User: What is the target, and where does the binder sit?

Expert: It is a bacterial protein containing a LAGLIDADG homing endonuclease domain. The binder, a nanobody, is modelled against a helix and its neighbouring strands and loops. All structures and binding outcomes here are computed, not measured.

User: These are the sequences, numbered sequentially rather than by an antibody scheme.

Target: MTVLKKGKFKKRARRRPSVPGKEVNMLHPEYITGFCDGEASFSVTLSPRKKLWEVRPSFSVSQNKTSKGVLFQVKDFFGCGYIRPSLKDNTYKYEVRSLKDLTLKIVPHFEKYPLKTEKRKNFEGLRDIVNIMHRSEHLNPKGLKEIFRLMEKINPGSKKIYDRKRLRELMNV

Starting nanobody, our initial reference: DVQLQASGGGSVQAGGSLRLSCVASQNIFSLNTMGWYRQVPGSQRERVALIGDRVTYYAGSVEGRFTISRDNAKNSIYLQMNNLKPEDSAVYYCRASLRVYYWGQGTQVTVSS

This is the structural model for those sequences.
């Protein structure tokens, strides 16, 4: 068991409080998926840069100030990402933006423990984009065009926001 | 594995202060989160304060009175406990996260009326 082992009411009693030790007491993988079905966001945005577009995939969970403790448990479970305040809505946000962490930690989790709501399609879009980026195929026009197509799974209507200006720039790469 | 050594507990009158220390056996930059938990006999261990990279968490019962901090050079975290109350009496445990949780030995805090 490399993740949290299921505990019974007596699991705490197996390790005396005064004895140093190692304890697998992280959230269960199925609990993480269920929590994320309700609370997570899977997003991809494009940011213009001097000579290219930067593709920015993100997995995040937001909680209000009084509930931010669970964000530390989610972060501990994945072993990556950051928690930061969002001043505009008085919330805290756990976020993973690293391609390495998305590829190695986020995507494999939700493939093994699938989401059960419409959010599954959002995840699948993110996963496919992350896989394109992992293969470095987003650095050419064909791969970037495929990413545009996939963004509709994540953000319906996203093509409207990027169509006028950004498609012209993509054809120049 | 991570080894954690907690210290700084003791007896104090209500309204007093104590500072707990926890030293880790490795660079705390490599750990995911660290924090303090406490337990009274017969109860579950409860979360008191957590420190991540840039954000802290406090249980409602201690917010404003307790401050968690870290010193990366000394591989340590601290819990400054001010305006202590009898209900703060407990065994305090340091915890670190690196793929699993690692616990230190407890340090007793006793607050007299």
């Amino acid at each position: 068991m490399t993740v949290l082992k299921k505990g019974k009411f007596k699991k705490r009693a197996r390790r005396r409080p005064s004895v140093p030790g190692k304890e697998v007491n992280m959230l269960h993988p199925e609990y993480i998926t269920g929590f994320c079905d309700g609370e997570a966001s899977f997003s991809v945005t494009l940011s213009p840069r001097k000579k290219l577009w930067e593709v920015r995939p993100s997995f995040s969970v937001s909680q209000n100030k009084t509930s931010k403790g669970v964000l530390f448990q989610v972060k501990d479970f994945f072993g990556c990402g950051y928690i930061r305040p969002s001043l505009k809505d008085n919330t805290y946000k756990y976020e993973v933006r690293s391609l390495k962490d998305l590829t190695l930690k986020i995507v494999p989790h939700f493939e093994k423990y699938p989401l059960k709501t419409e959010k599954r399609k959002n995840f699948e879009g993110l996963r496919d984009i992350v896989n394109i980026m992992h293969r470095s195929e987003h650095l050419n026009p064909k791969g970037l065009k495929e990413i545009f197509r996939l963004m509709e799974k994540i953000n319906p209507g996203s093509k409207k926001i990027y169509d006028r200006k950004r498609l012209r720039e993509l054809m120049n790469v | 594995d991570v080894q954690l050594q907690a210290s700084g507990g003791g007896s104090v009158q209500a309204g007093g202060s104590l500072r707990l220390s926890c030293v880790a056996s490795q660079n705390i930059f490599s750990l995911n989160t660290m924090g303090w938990y406490r337990q009274v006999p017969g109860s579950q261990r409860e979360r008191v304060a957590l420190i991540g990279d840039r954000v802290t968490y406090y249980a409602g019962s201690v917010e404003g009175r307790f401050t968690i901090s870290r010193d990366n050079a000394k591989n340590s975290i601290y819990l400054q406990m001010n305006n202590l109350k009898p209900e703060d009496s407990a065994v305090y445990y340091c915890r670190a996260s690196l793929r699993v949780y690692y616990w230190g030995q407890g340090t007793q805090v006793t607050v007299s009326s």

The binder's Arg95, in CDR3, forms a salt bridge with target Asp76. Does Arg95→His improve the predicted fit?

Expert: No, predicted binding worsens greatly, and no reliable pose emerges. Histidine is shorter and mostly neutral, so it probably cannot replace that charge pair.

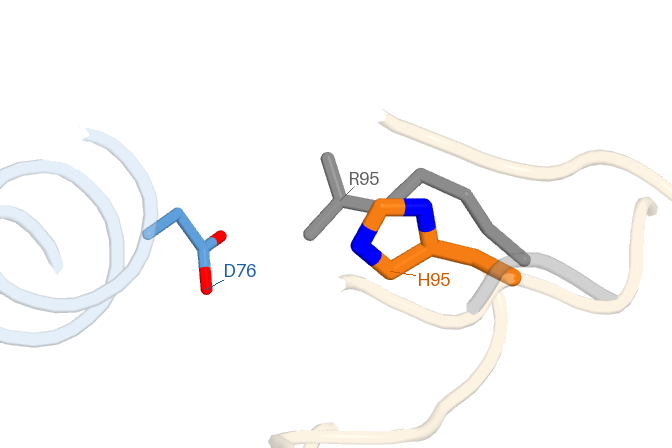
Arg95→His beside target Asp76, with the old side chain gray, the new one orange and target residues blue. Dashes in these pictures mark polar contacts in a single prediction; the text follows the consensus of the predictions, so the two can differ.

User: Tyr57, in CDR2, rests against the target helix at Lys68, Gly69 and Phe72. After Tyr57→Gln, does the binder attach better?

Expert: No, it is predicted to attach far less well, with its placement uncertain. A flat ring can lie close over a glycine and against a phenylalanine, which flexible, polar glutamine probably does poorly.

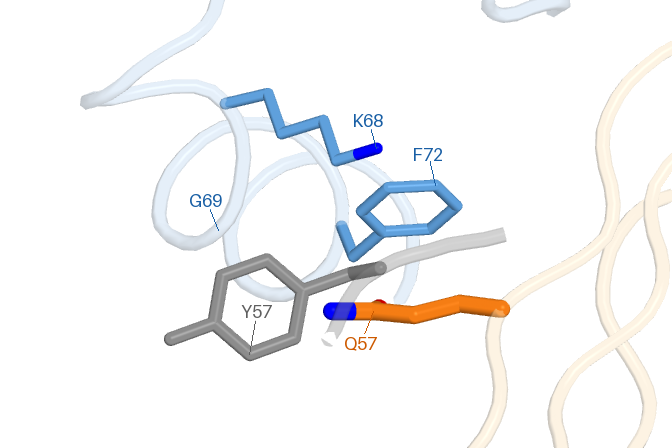
Tyr57→Gln with target Lys68, Gly69 and Phe72.

User: In CDR2, Leu50 contacts target Phe72 and Asp53 grazes target Tyr82. Is the variant with Leu50→Ile and Asp53→Arg worse than the reference?

Expert: Yes, much worse in the prediction, with no dependable pose. Isoleucine's earlier branching could disturb the packing, and arginine adds positive charge near target Lys75, but either mutation could be responsible.

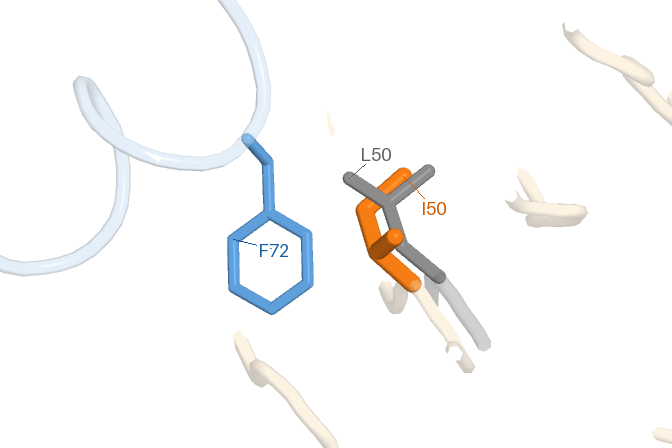
Leu50→Ile with target Phe72.

User: In CDR3, Leu98 has no consistent target contact and Arg99 just brushes target Met26. Do Leu98→Arg and Arg99→Gly improve the fit?

Expert: Yes, predicted binding improves, and this variant becomes the reference. Arg98 makes no lasting contact, and Gly99 still only brushes Met26. The pose shifts, and binder Trp103 loses its backbone hydrogen bond with target Gly21 while binder Gln105 leaves target Pro20. These contacts don't explain the gain, though glycine may let the loop bend more comfortably.

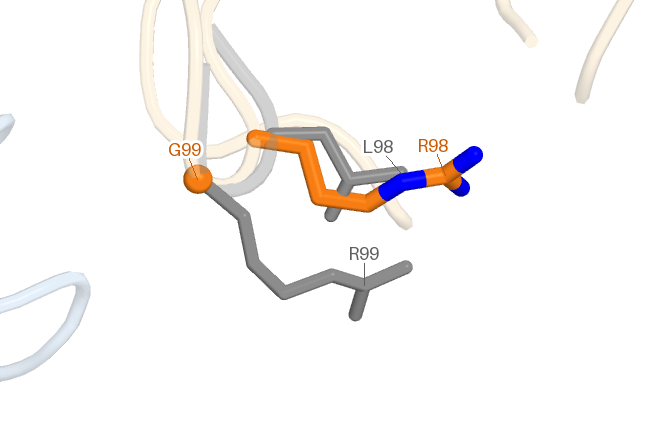
Leu98→Arg and Arg99→Gly, with the old binder laid onto the new pose and no target residue close enough to draw.

User: Asn32, in CDR1, hydrogen-bonds to target Lys75 and Asp76, while Gly52, in CDR2, lightly touches target Phe72. With Asn32→Glu and Gly52→Arg, does the binder attach better?

Expert: No, it is expected to attach far less well, and its position is unresolved. Glutamate might be repelled by Asp76, and arginine might crowd the helix; their effects cannot be separated.

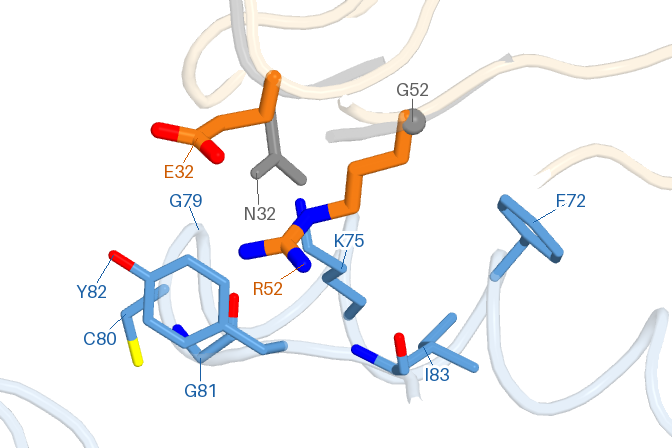
Asn32→Glu and Gly52→Arg laid onto the earlier pose, near target Phe72, Lys75 and Gly79 through Ile83.

User: Back at Tyr57, which lies against target Lys68, Gly69 and Phe72, is Tyr57→Lys worse than the reference?

Expert: Yes, it is predicted to be worse. The binder takes a different pose, with Lys57 hydrogen-bonding to the backbone of target Phe77. Both replacements give up the ring, suggesting that its broad surface matters here.

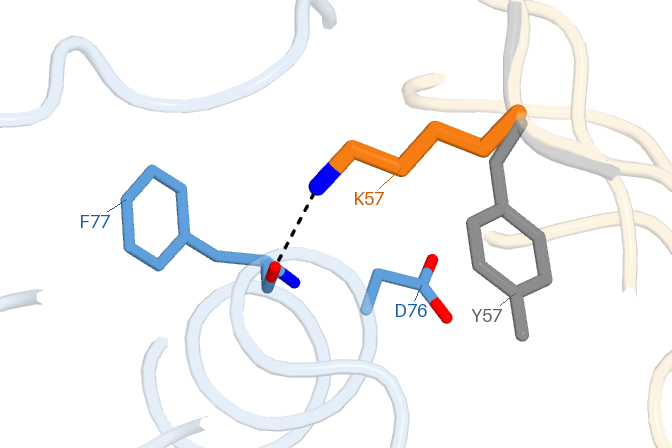
Tyr57→Lys near target Asp76 and Phe77, with the old binder laid onto the new pose.

User: Arg54, in CDR2, makes only glancing contact with target Ile83. Does Arg54→Thr improve the fit?

Expert: No, predicted binding is essentially unchanged, so the reference keeps arginine. Threonine touches Ile83 just as lightly, suggesting that neither length nor charge contributes much here.

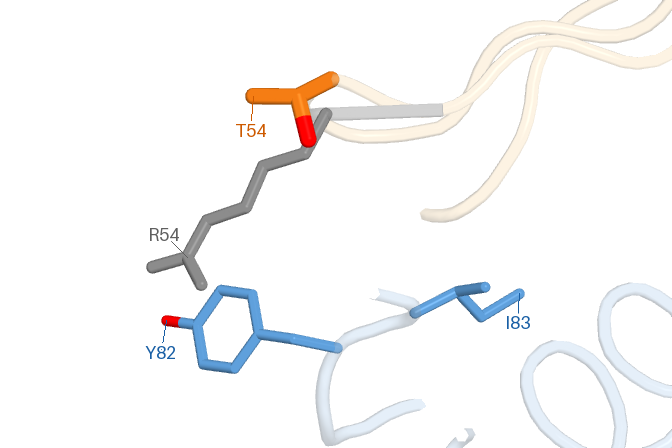
Arg54→Thr with target Tyr82 and Ile83.

User: Gly99 sits at the fringe of target Met26. After Gly99→Arg, which restores the original residue but keeps Arg98, does the binder attach better?

Expert: No, it is predicted to attach far less well. The pose shifts, though the faint Met26 contact remains. This isolates glycine as important when Arg98 is present, perhaps because it eases the turn or avoids adjacent positive charges.

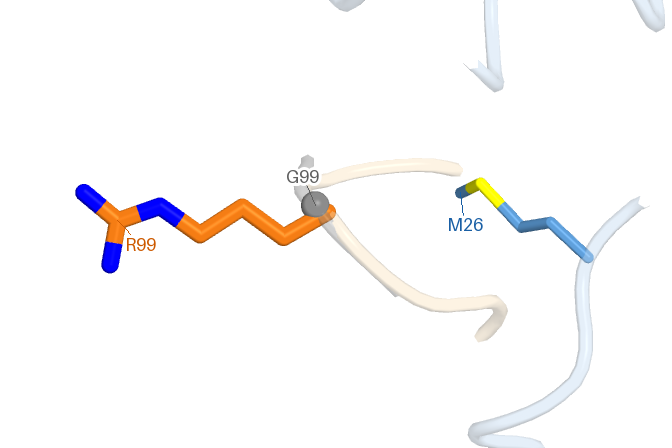
Gly99→Arg with target Met26.

User: Val55, in CDR2, nestles among target Phe72, Ile83, Arg84 and Tyr92. Is Val55→Trp worse than the reference?

Expert: Yes, far worse by prediction, without a trustworthy pose. Valine already meets both helix and strands, so a bulky double ring probably has no room.

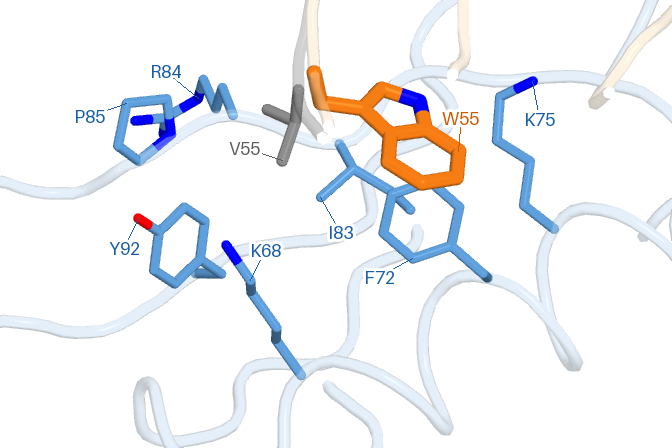
Val55→Trp laid onto the earlier pose, with target residues including Phe72, Ile83, Arg84 and Tyr92.

User: Arg95 still pairs with target Asp76. Does Arg95→Tyr improve the fit?

Expert: No, computed binding worsens sharply, and the binder has no clear placement. Tyrosine can donate a hydrogen bond but, like histidine, lacks arginine's dependable positive charge, which Asp76 seems to need.

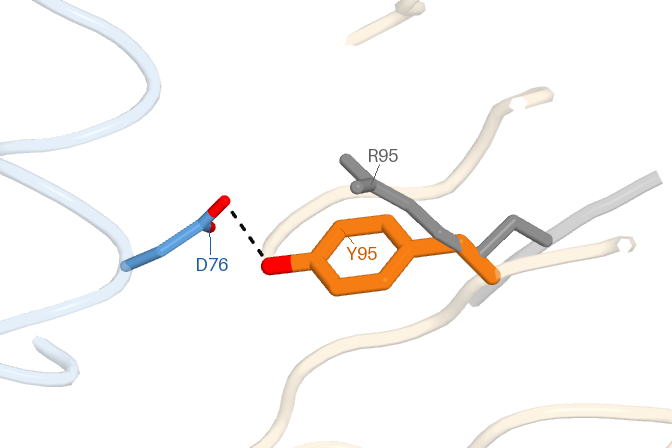
Arg95→Tyr with target Asp76.

User: Ser97, in CDR3, also touches and hydrogen-bonds to target Asp76. After Ser97→Asn, does the binder attach better?

Expert: No, predicted attachment is much weaker. Asn97 keeps those contacts and adds a bond to Asp76's backbone, and binder Tyr101 gains contact with target Glu23. However, the pose shifts, and binder Asn32 loses its hydrogen bond to Asp76 and its backbone bond to target Lys75. The larger side chain seems to gain its bond at the expense of the surrounding network.

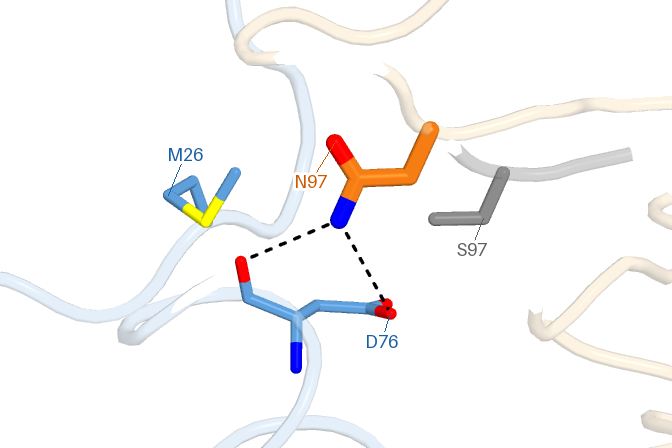
Ser97→Asn with target Met26 and Asp76.

User: In the reference, Asp53 leans on target Tyr82. Is Asp53→Phe worse?

Expert: Yes, it is predicted to be much worse. Phe53 also lies against Tyr82, in a shifted pose, so that contact doesn't explain the drop. Losing a negative charge near target Lys75 may matter.

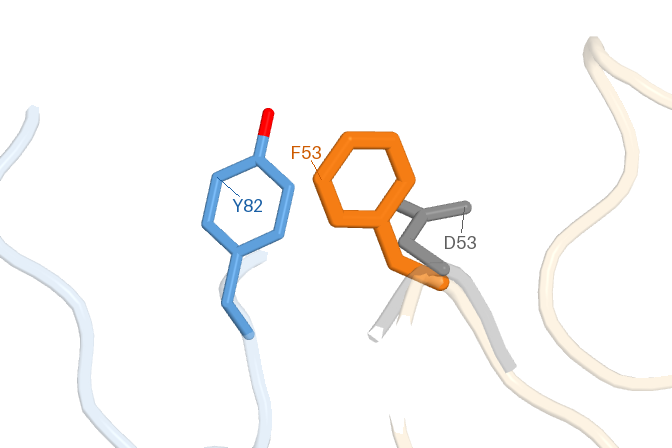
Asp53→Phe with target Tyr82.

User: Asn32 bonds to target Lys75 and Asp76, and Val55 fits against target Phe72, Ile83, Arg84 and Tyr92. Do Asn32→His and Val55→Leu improve the fit?

Expert: No, predicted binding worsens greatly, leaving no credible pose. Both mutations enlarge closely fitted residues, so either could disrupt the interface.

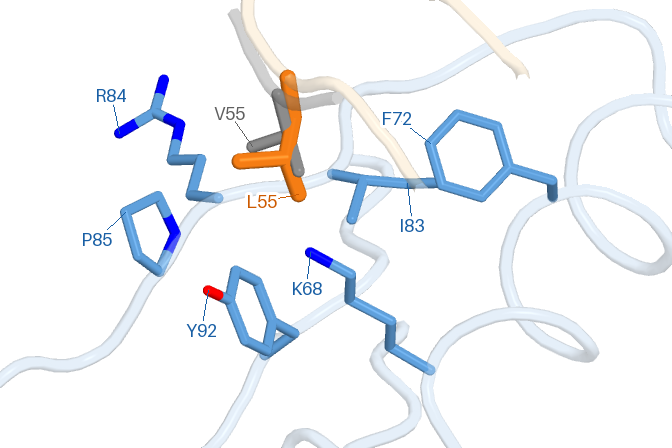
Val55→Leu with target Lys68, Phe72, Ile83, Arg84, Pro85 and Tyr92.

User: What about Asn32→Arg with Leu50→Ile, changing the partner of target Lys75 and Asp76 and a neighbour of target Phe72? Does the binder attach better?

Expert: No, it is expected to attach far less well, and its placement is unreliable. Arginine may be too long for asparagine's bonds and repelled by Lys75. Neither mutation appears alone, so the cause stays open.

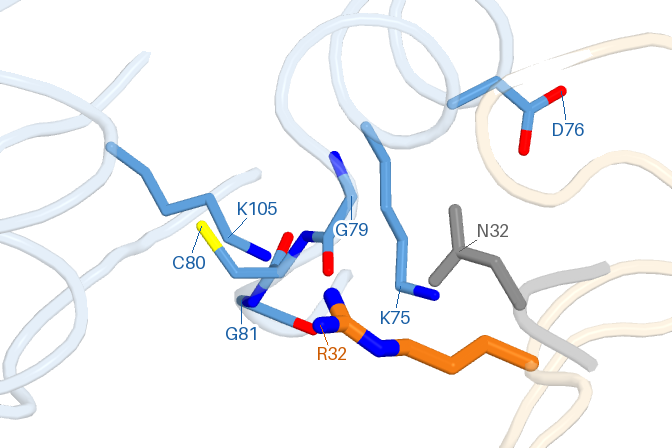
Asn32→Arg laid onto the earlier pose, with target residues including Lys75, Asp76 and Gly79.

User: Gly52 only skims target Phe72. Is Gly52→Ala worse than the reference?

Expert: No, it is predicted to be better, and becomes the new reference. Ala52 presses against target Phe72 and Lys75. As the pose shifts, binder Asp53 gains a salt bridge with Lys75 and a hydrogen bond to the backbone of target Ile83. Binder Thr33 also meets Lys75, although Asn32 loses its own backbone's bond to that lysine. The methyl group probably fills a small gap and settles CDR2 against the target.

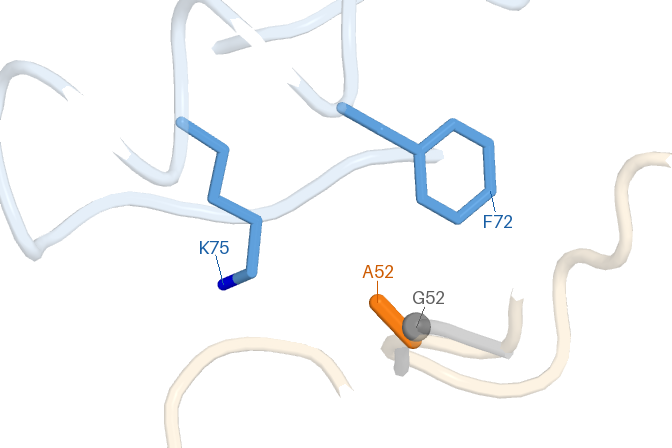
Gly52→Ala with target Phe72 and Lys75, the old binder laid onto the new pose.

User: Asp53 now engages target Lys75, Tyr82 and Ile83. Tyr101, in CDR3, contacts target Asn25 and Met26 and hydrogen-bonds to Asp76. Do Asp53→Phe and Tyr101→Asp improve the fit?

Expert: No, predicted binding is far worse, with no convincing pose. Phenylalanine cannot form the salt bridge, and Asp101 would put negative charge near Asp76. Asp53→Phe was already unfavorable alone, so Tyr101's share is unknown.

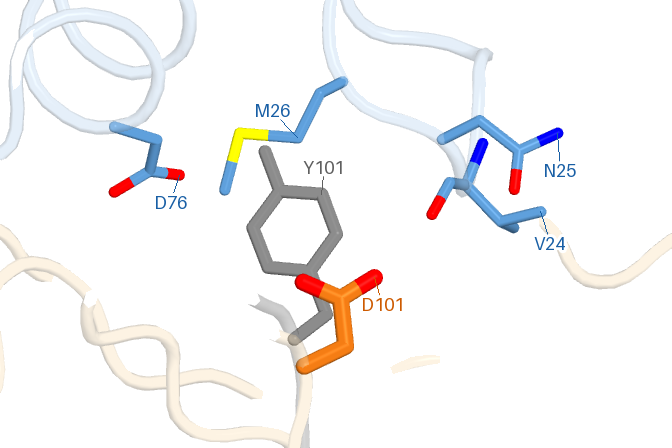
Tyr101→Asp laid onto the earlier pose, with target Val24, Asn25, Met26 and Asp76.

User: Neither Phe29, in CDR1, nor Arg54 holds a consistent target contact in this reference. After Phe29→Ser and Arg54→Ser, does the binder attach better?

Expert: No, predicted attachment is about as before, and the reference stands. Ser29 has no regular partner, and Ser54 merely grazes target Ile83 and Pro85. Both positions appear peripheral.

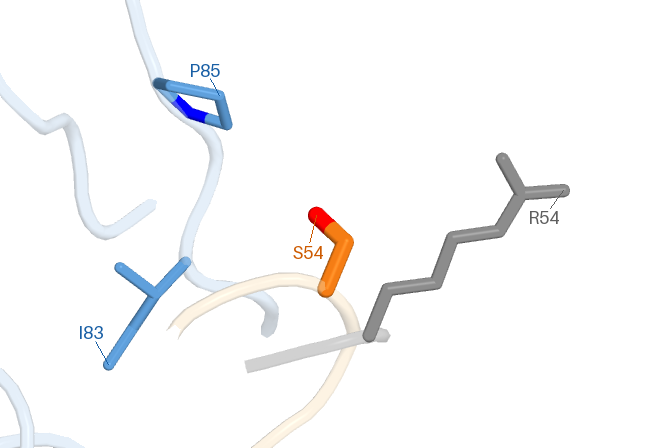
Arg54→Ser with target Ile83 and Pro85.

User: Which design is best overall?

Expert: The one carrying Gly52→Ala, Leu98→Arg and Arg99→Gly. It is predicted to bind far better than the start, with a confidently modelled interface.

Its sequence is: DVQLQASGGGSVQAGGSLRLSCVASQNIFSLNTMGWYRQVPGSQRERVALIADRVTYYAGSVEGRFTISRDNAKNSIYLQMNNLKPEDSAVYYCRASRGVYYWGQGTQVTVSS

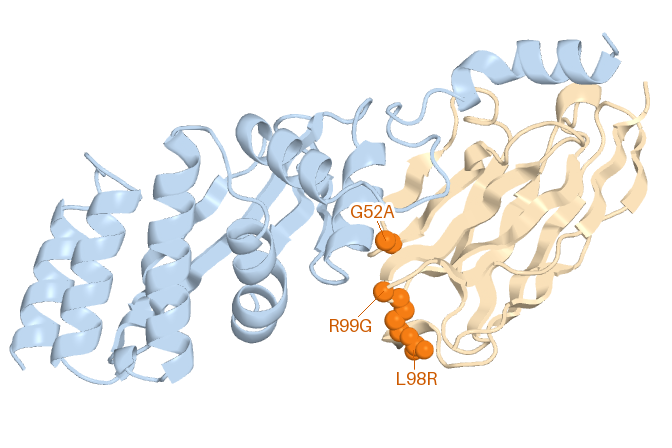
The final complex, with the target pale blue, the binder pale orange and side chains that differ from the start as orange spheres.

User: What does this target want from a binder?

Expert: The predictions favor a polar network around target Asp76: positive Arg95 and small Ser97, joined by hydrogen bonds from binder Asn32, Thr33 and Tyr101. Target Lys75 pairs with negative Asp53. Around target Phe72, they favor snug packing from Leu50, a methyl group at position 52, compact Val55 and aromatic Tyr57. The evidence for Asn32, Leu50 and Tyr101 comes from contacts and paired mutations, and for Thr33 from contacts alone.

In CDR3, they favor glycine at 99 beside Arg98, while binder positions 29 and 54 tolerate the small polar residues tried. They disfavor removing the charge at 53 or 95, losing the ring at 57, and adding bulk at 55 or 97, even when the larger residue gains a hydrogen bond.